Engineer: Two sequences are on the table. The target is the ribonuclease VapC, from bacteria, possibly one domain of it: MPSMNPAERVFLDAGLFIGALLAGDPRHVEARGIVEAARQGRLAACTSVGVLAEVYAALTWVGALPPQRPVDAAAAVRALAAVPSGILTLETGLPAGLRMLELAARHGLTARRIHDARHAATALVCGVYRVFTYDSEDWQVFSPDGIVIAGPPSVLQVPTH
The starting binder is a 63-residue minibinder: SSVYLTENEKKDYLNIAEVVLEENPGFKKLKKAFEELRRIFEDPDSTSEEFNRALLKFLEIAQ

In silico complex, binder last:
């Protein structure tokens, strides 16, 4: 069957949410616009529980300026995805876990990169192939598996002369 | 090499730009940049490169 996604649903990586949440982030205006459009249903978007955990980790990291308290970080992450939101949060069950192991083995990904494989596997088993990410080199390893980096505009839209 | 955008991709980016504009009421330069982006989106003779250039200009003004 052809894809059932009317606007080709896009998986949002953690950097989109981190940039949207942090007003001082150089990506803030673009990332916030994307995340808010997704929350309003004006961009057909998804993410995963693993990405939300990564966002929480970034907000509470000791090197953040300032690190957020756990209760504040949890509230911020919850507000992105759980309160009436157009962003579909994909579950990572056993099929995604097994695909993660297959992807990690195929591409030689070890402990530092296993969560990248988890994110890609979650998207792939749910039939999502398009990704917005600021870490395009990390995601490009999954291009043979069908992943297409579709944005954000600043990452994808560099003209060649 | 050229960048090709489907009509759905252009619409998605236009929606994103509109959200950015709505969050910046009274920013006249940004509104003019958005109106140019929408004009290019609605122009059947425009190219994906023209759209991409207008979008990146809009985002540059917005930051």
């Amino acid at each position: 069957m052809p894809s059932m996604n009317p606007a080709e649903r896009v998986f949002l990586d953690a950097g989109l949410f981190i940039g949207a949440l942090l007003a001082g982030d150089p990506r803030h205006v673009e990332a916030r616009g994307i995340v808010e459009a997704a929350r309003q249903g004006r961009l057909a978007a998804c993410t995963s529980v693993g990405v939300l955990a990564e966002v929480y980790a970034a907000l509470t990291w000791v090197g953040a300026l300032p690190p957020q308290r756990p209760v504040d970080a949890a509230a911020a992450v919850r507000a992105l995805a759980a309160v009436p939101s157009g962003i579909l949060t994909l579950e990572t069950g056993l099929p995604a876990g097994l695909r993660m192991l297959e992807l990690a083995a195929r591409h030689g990904l070890t402990a530092r990169r296993i969560h990248d494989a988890r994110h890609a596997a979650t998207a792939l088993v749910c039939g999502v192939y398009r990704v917005f990410t600021y870490d395009s080199e990390d995601w490009q390893v999954f291009s043979p598996d069908g992943i297409v980096i579709a944005g954000p505009p600043s990452v994808l839209q560099v003209p060649t002369h | 090499s050229s960048v090709y955008l489907t009509e759905n991709e252009k619409k998605d980016y236009l929606n994103i730009a509109e959200v950015v504009l709505e969050e910046n009421p009274g920013f006249k330069k940004l509104k003019k940049a958005f109106e140019e982006l929408r004009r290019i989106f609605e122009d059947p003779d425009s190219t994906s490169e023209e759209f991409n250039r207008a979008l990146l200009k809009f985002l540059e003004i917005a930051q």
Where does the binder sit, and how far can we trust the picture?

Analyst: Every structure and every binding effect discussed here is computed, not measured in an experiment. VapC proteins are the toxin halves of bacterial toxin-antitoxin pairs. In the starting model, the binder lays helix 1 and helix 3 on the target. Helix 1 carries acidic residues that pair with target arginines: E9 with R130, E18 and E22 with R42, and E23 with R32. Between them, the binder's Y13 packs on the target's F132 and P153 and hydrogen-bonds to the backbone of A150, while I16 rests on G33 and I34. From helix 3, the binder's L55 and L59 lean on the target's P153, and N52 and L56 meet Q157.

Engineer: Take I16W+L59N first. One change is in helix 1, the other in helix 3. What happens?

Analyst: This mutant is a far poorer predicted binder, so the working design stays as it is. Before the changes, the binder's I16 packs on the target's G33 and I34, and its L59 on E30 and P153. Afterwards the model cannot place either new residue reliably, so there are no new contacts to read. Tryptophan is much bulkier than isoleucine and may not fit against that stretch of the target, but L59N could equally be at fault.

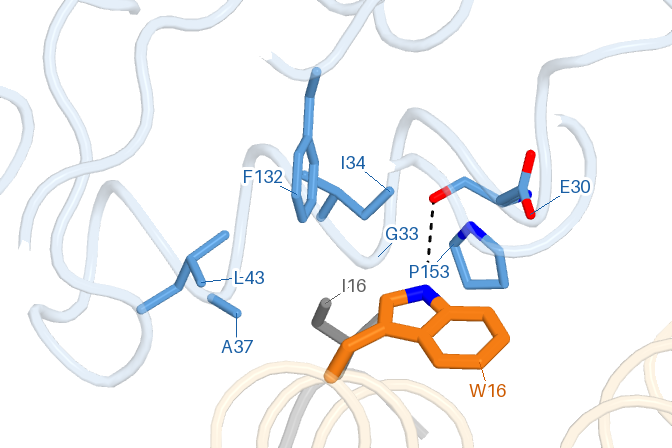
Close-up of I16W, with the old side chain in gray, the new one in orange and target residues including G33, I34 and L43 in blue. Dashes in these pictures mark polar contacts in a single prediction; some don't hold up in repeat predictions, and the text doesn't count them.

Engineer: Now D12E, a single change in helix 1 that keeps the charge and lengthens the side chain.

Analyst: D12E is predicted to improve binding, and it joins the working design. The binder's D12 packs on the target's L43. E12 keeps that contact and adds a salt bridge with the target's R130. The extra length probably lets the same negative charge reach the arginine.

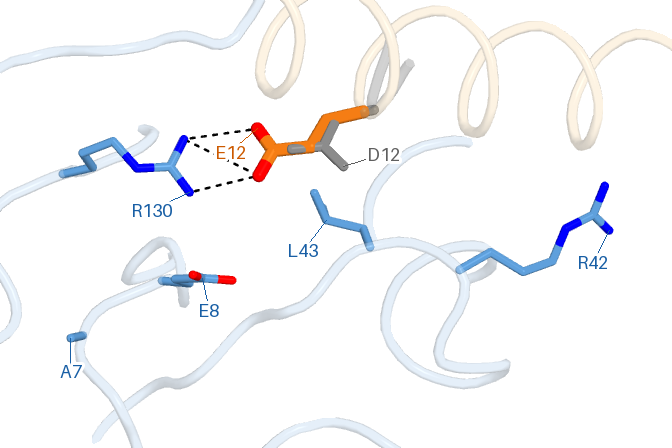
Close-up of D12E, with the target's R42, L43 and R130 among the residues drawn.

Engineer: What if that same position becomes serine, E12S?

Analyst: E12S is expected to hurt, and E12 stays. The short, uncharged serine has only a marginal contact with the target's L43 and no salt bridge with R130. As this is the only change, the drop belongs to position 12, and the lost charge pairing is the likely reason.

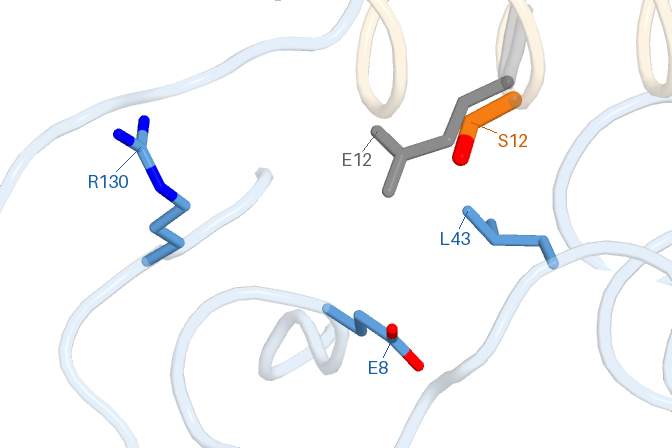
Close-up of E12S, with the target's E8, L43 and R130 drawn.

Engineer: Move to helix 3 and the tail after it: N52W+Q63I.

Analyst: The prediction is much weaker binding, and neither change is kept. In the working design, the binder's N52 no longer holds a steady contact with the target, and Q63 only grazes P26 and V29. There is little here to lose, yet the mutant has no reliable placement on the target. Tryptophan's bulk at position 52 may be the problem, though the pair leaves that open.

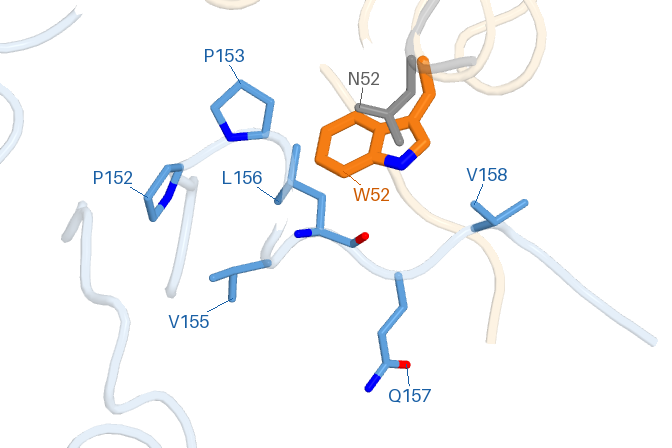
Close-up of N52W, the mutant laid onto the earlier design's pose, with target residues including P153, L156 and Q157.

Engineer: S2L+N15D next. One is near the start of the chain, the other in helix 1.

Analyst: Together they are expected to make a far weaker binder, so both are dropped. L2 still touches the target only lightly, at Q157 and V158. The larger shift is at position 15: the side chain of the binder's N15 hydrogen-bonds to the backbone of the target's R42 and packs on that residue, whereas D15 merely brushes it. Losing that hydrogen bond is a plausible cause, but S2L is not ruled out.

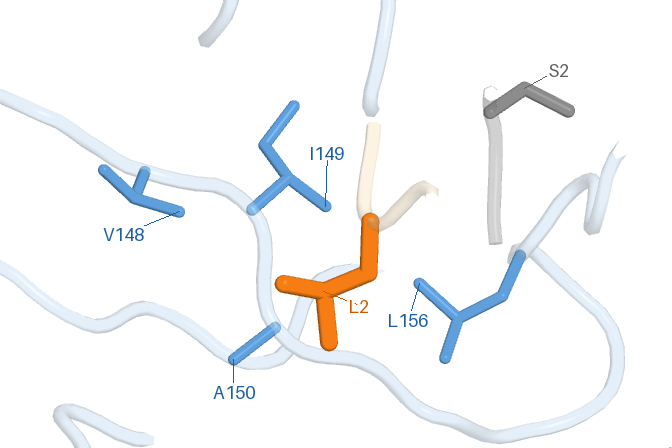
Close-up of S2L, the old binder laid onto the new pose, with the target's V148, I149, A150 and L156 drawn.

Engineer: How about E9Q+Y13S, both in helix 1?

Analyst: It is a far poorer predicted binder, and the working design is unchanged. The changes remove the charge behind E9's salt bridge with the target's R130, and the ring that Y13 packs on F132, P153 and L156. Y13's hydrogen bond to the backbone of the target's A150 is at stake too. No dependable pose remains to show what replaces them. Serine is probably too small to fill the ring's place, but the two effects cannot be separated.

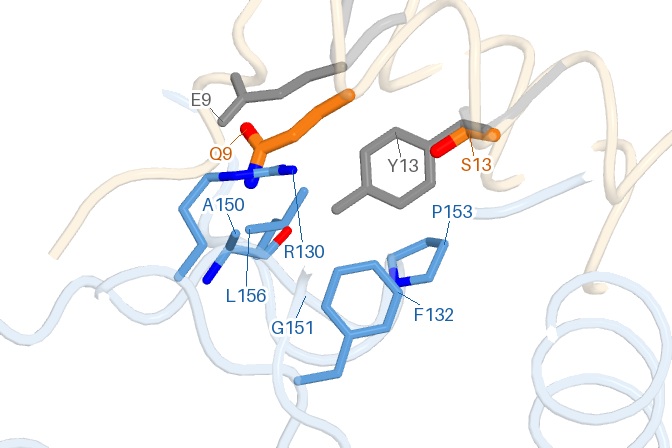
Close-up of Y13S and E9Q, the mutant laid onto the earlier design's pose, with the target's R130, F132, A150 and P153 among the residues drawn.

Engineer: L55M+A62H, both in helix 3?

Analyst: This pair is predicted to impair binding severely, and it is not carried forward. M55 still packs on the target's P153, as L55 does, and H62 even gains a firmer contact with V29. Elsewhere, the binder's L59 loses its packing on P153. That one loss hardly accounts for so large a drop, so the contacts leave the result mostly unexplained.

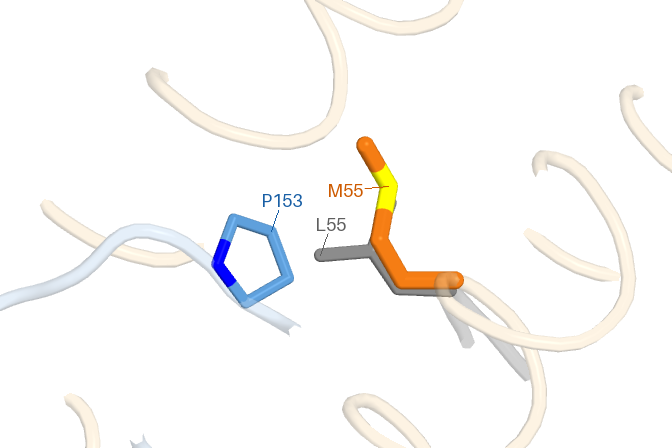
Close-up of L55M, with the target's P153 drawn.

Engineer: E49T is a single change, also in helix 3. Does it matter?

Analyst: Yes: E49T is expected to be a much weaker binder, and E49 stays. Neither the glutamate nor the threonine holds a steady contact with the target in these models, so the contacts do not explain the result. The change stands alone, though, so the predicted penalty does belong to this position.

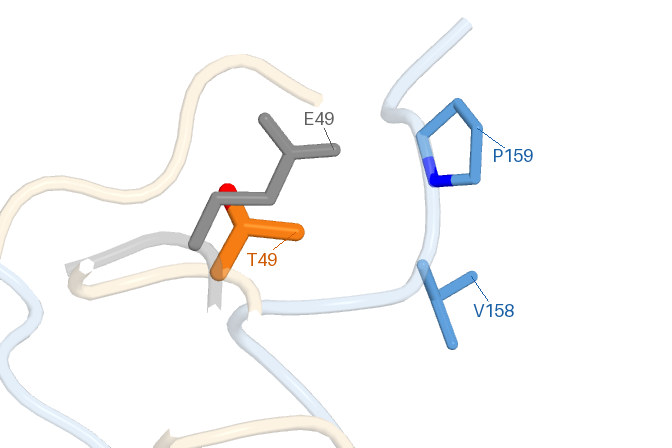
Close-up of E49T, with the target's V158 and P159 drawn.

Engineer: And L5D+E23Q, which puts a charge in at one place and takes one out at another?

Analyst: The mutant is a poorer predicted binder, and both changes are left out. The binder's L5 gives up only a slight touch on the target's L156. At position 23, the salt bridge with R32 is gone, leaving Q23 with light touches on R32, G33 and E36, and the binder's I16 also loses its packing on G33. E23 sits near the target's acidic E36, so removing its charge might have brought relief. Losing the attraction to R32 may outweigh that, though L5D could contribute.

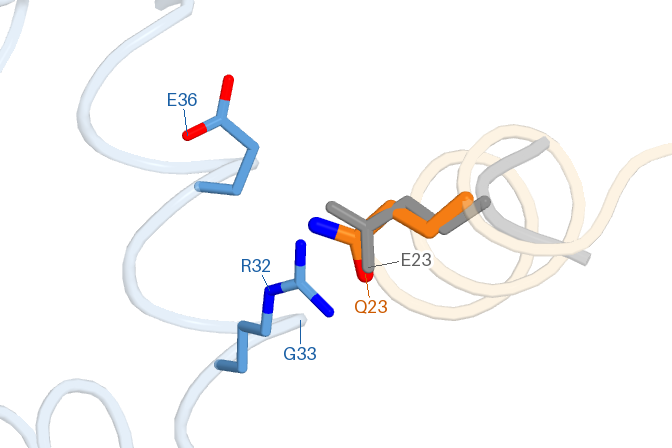
Close-up of E23Q, with the target's R32, G33 and E36 drawn.

Engineer: Next, E9I+V19L in helix 1.

Analyst: This one is expected to hurt badly, and the working design keeps E9 and V19. E9 forms a salt bridge with the target's R130, and V19 packs on E36, A37 and R42. With both replaced, the model gives no trustworthy position for either side chain. Isoleucine cannot pair with an arginine's charge, which may be part of it, but V19L is an equal suspect.

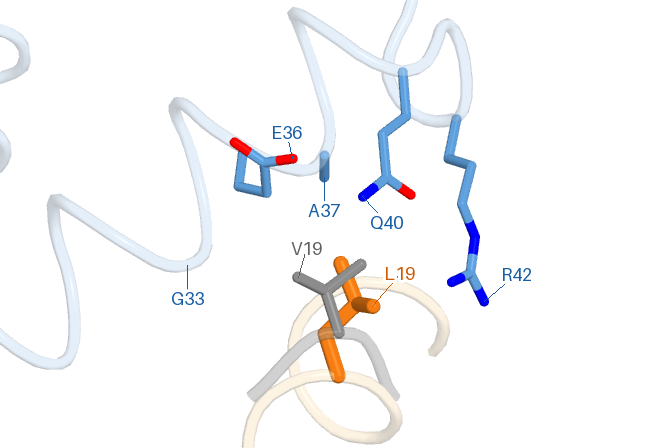
Close-up of V19L, with target residues including E36, A37 and R42.

Engineer: What does F27R+N52L do?

Analyst: It is a better predicted binder, and both changes enter the working design. Position 27 has no steady contact with the target before or after. L52 is different: where N52 had no lasting contact, the leucine packs on the target's P153, L156 and V158, and its neighbor R53 now packs on V158 as well. A nonpolar side chain plausibly suits this greasy patch, but F27R has not been tested apart from it.

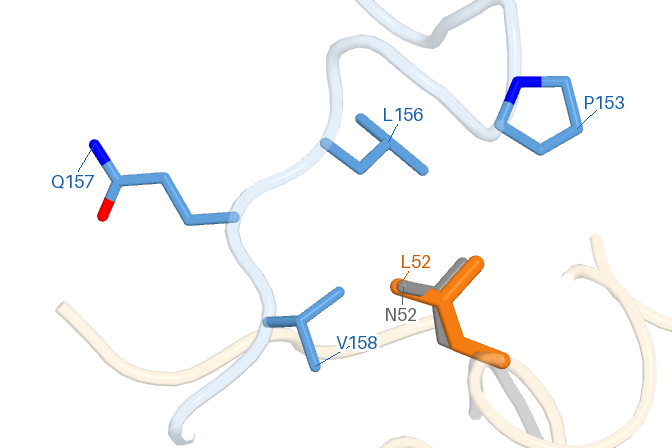
Close-up of N52L, with the target's P153, L156, Q157 and V158 drawn.

Engineer: Then try a polar residue there, with a change at the tail: L52Q+Q63L.

Analyst: Binding is predicted to be far weaker, so L52 and Q63 remain. Q52 only skims the target's L156 and Q157, losing the packing on P153 and V158. L63 keeps the contact with V29 that Q63 makes. The visible loss is therefore at position 52, where polar glutamine seems a poor match for the nonpolar patch, although Q63L is not cleared.

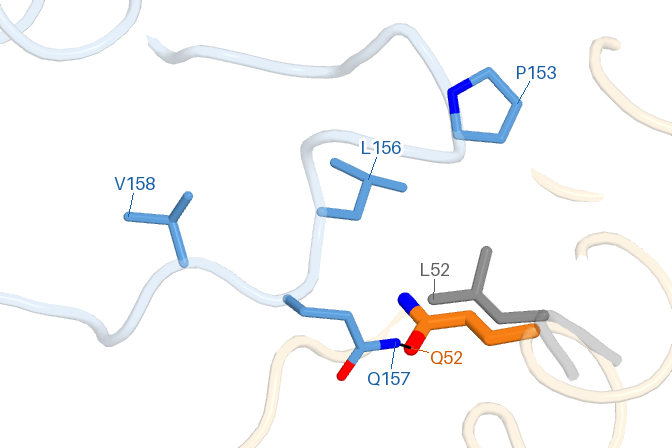
Close-up of L52Q, with the target's P153, L156, Q157 and V158 drawn.

Engineer: N8L+L59F, one in each contacting helix?

Analyst: No clear change is predicted, so the working design stays put. L8 gains packing on the target's E8, where N8 has no steady contact. F59 still packs on E30 but no longer on P153, and the binder's Q63 loses V29. These gains and losses may roughly cancel.

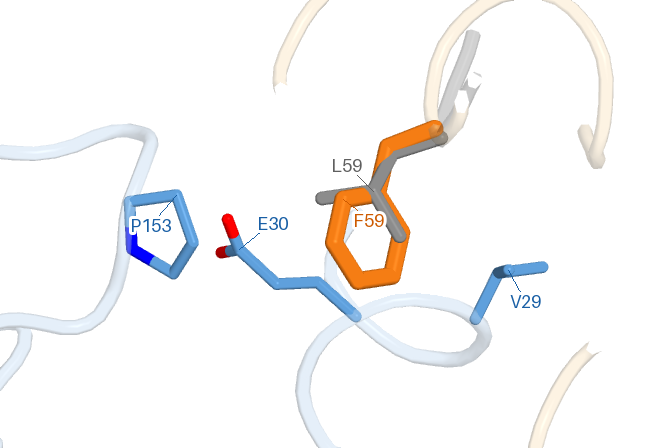
Close-up of L59F, with the target's V29, E30 and P153 drawn.

Engineer: N8L again, this time with Y13F, which removes only the tyrosine's hydroxyl.

Analyst: N8L+Y13F is predicted to improve binding, and both changes are adopted. F13 gives up the hydrogen bond to the backbone of the target's A150 but keeps the packing on F132, P153 and L156. L8 just touches R130. The ring's packing may count for more than the hydroxyl here, though the gain cannot be assigned to either change.

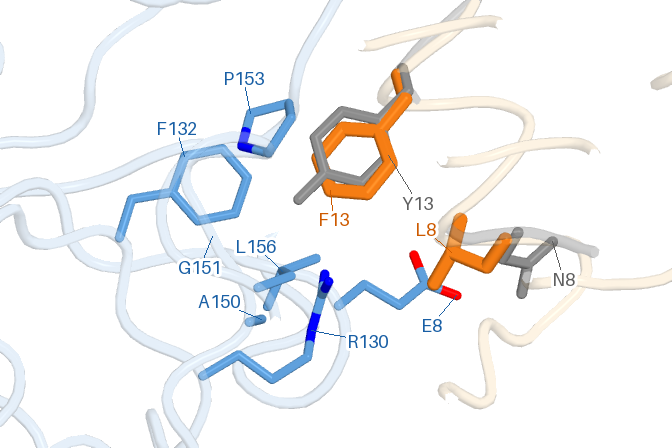
Close-up of Y13F and N8L, with the target's R130, F132, A150 and P153 among the residues drawn.

Engineer: E12P+E18D, back among the acids of helix 1?

Analyst: That is expected to be a weaker binder, and both glutamates stay. P12 barely meets the target's R42 and L43, and the salt bridge with R130 is lost. D18 still pairs with R42, as E18 does. The missing charge at position 12 is the likelier cause, since serine there also fared worse.

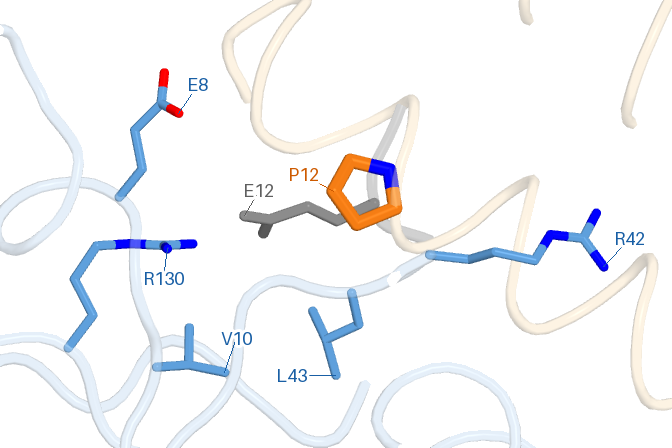
Close-up of E12P, with target residues including R42, L43 and R130.

Engineer: And F13G+E22W?

Analyst: The mutant is a far poorer predicted binder, and neither change is kept. F13 packs on the target's F132, P153 and L156, and E22 forms a salt bridge with R42. With both gone, the model finds no convincing pose. Glycine has no side chain to cover that patch, a likely factor, but E22W may share the blame.

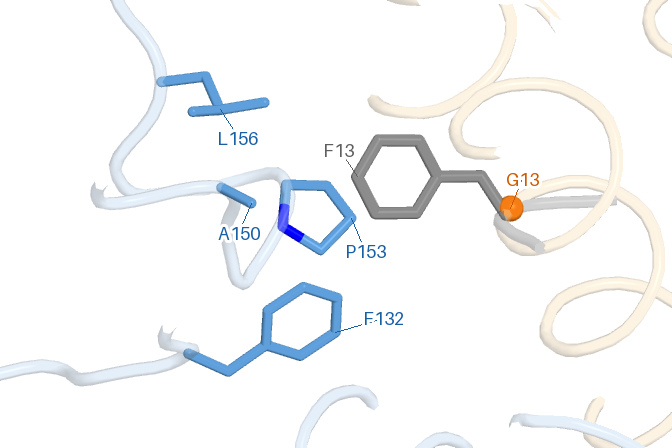
Close-up of F13G, the mutant laid onto the earlier design's pose, with the target's F132, A150, P153 and L156 drawn.

Engineer: So which design comes out on top, and what does this target want?

Analyst: The best is the working design with N8L, D12E, Y13F, F27R and N52L, a far better predicted binder than the start.
Its sequence is: SSVYLTELEKKEFLNIAEVVLEENPGRKKLKKAFEELRRIFEDPDSTSEEFLRALLKFLEIAQ

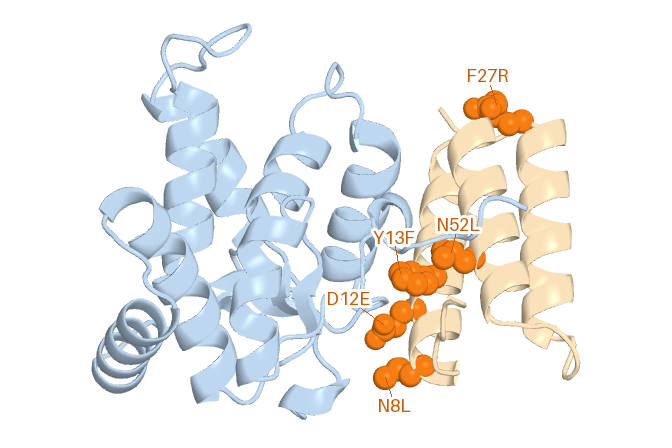
The whole final complex, with the target in pale blue, the binder in pale orange and the side chains that differ from the start as orange spheres.

Analyst: The predictions favor two kinds of side chain. Against the target's arginines they favor acids on helix 1. Position 12 is the clearest case: glutamate, which reaches R130, beats both aspartate and serine in single changes. E18 and E22 face R42, and E23 faces R32. Replacing E22 or E23 went with weaker predictions, but always alongside another change, and the same caution covers E9.

Against F132, P153, L156 and V158, they favor nonpolar bulk. Position 13 wants an aromatic ring: tyrosine and phenylalanine both work in the models, while the pairs with serine or glycine fall far behind. Position 52 appears to want leucine, not glutamine or tryptophan, and L55, L56 and L59 add packing around P153. I16 covers G33 and I34, and N15 is best left holding the backbone of R42.

What to avoid, then, is trading the position 12 acid for a short or uncharged residue, emptying position 13, or putting a polar residue at position 52. E49 should also stay, even though the contacts do not show why threonine does so poorly there.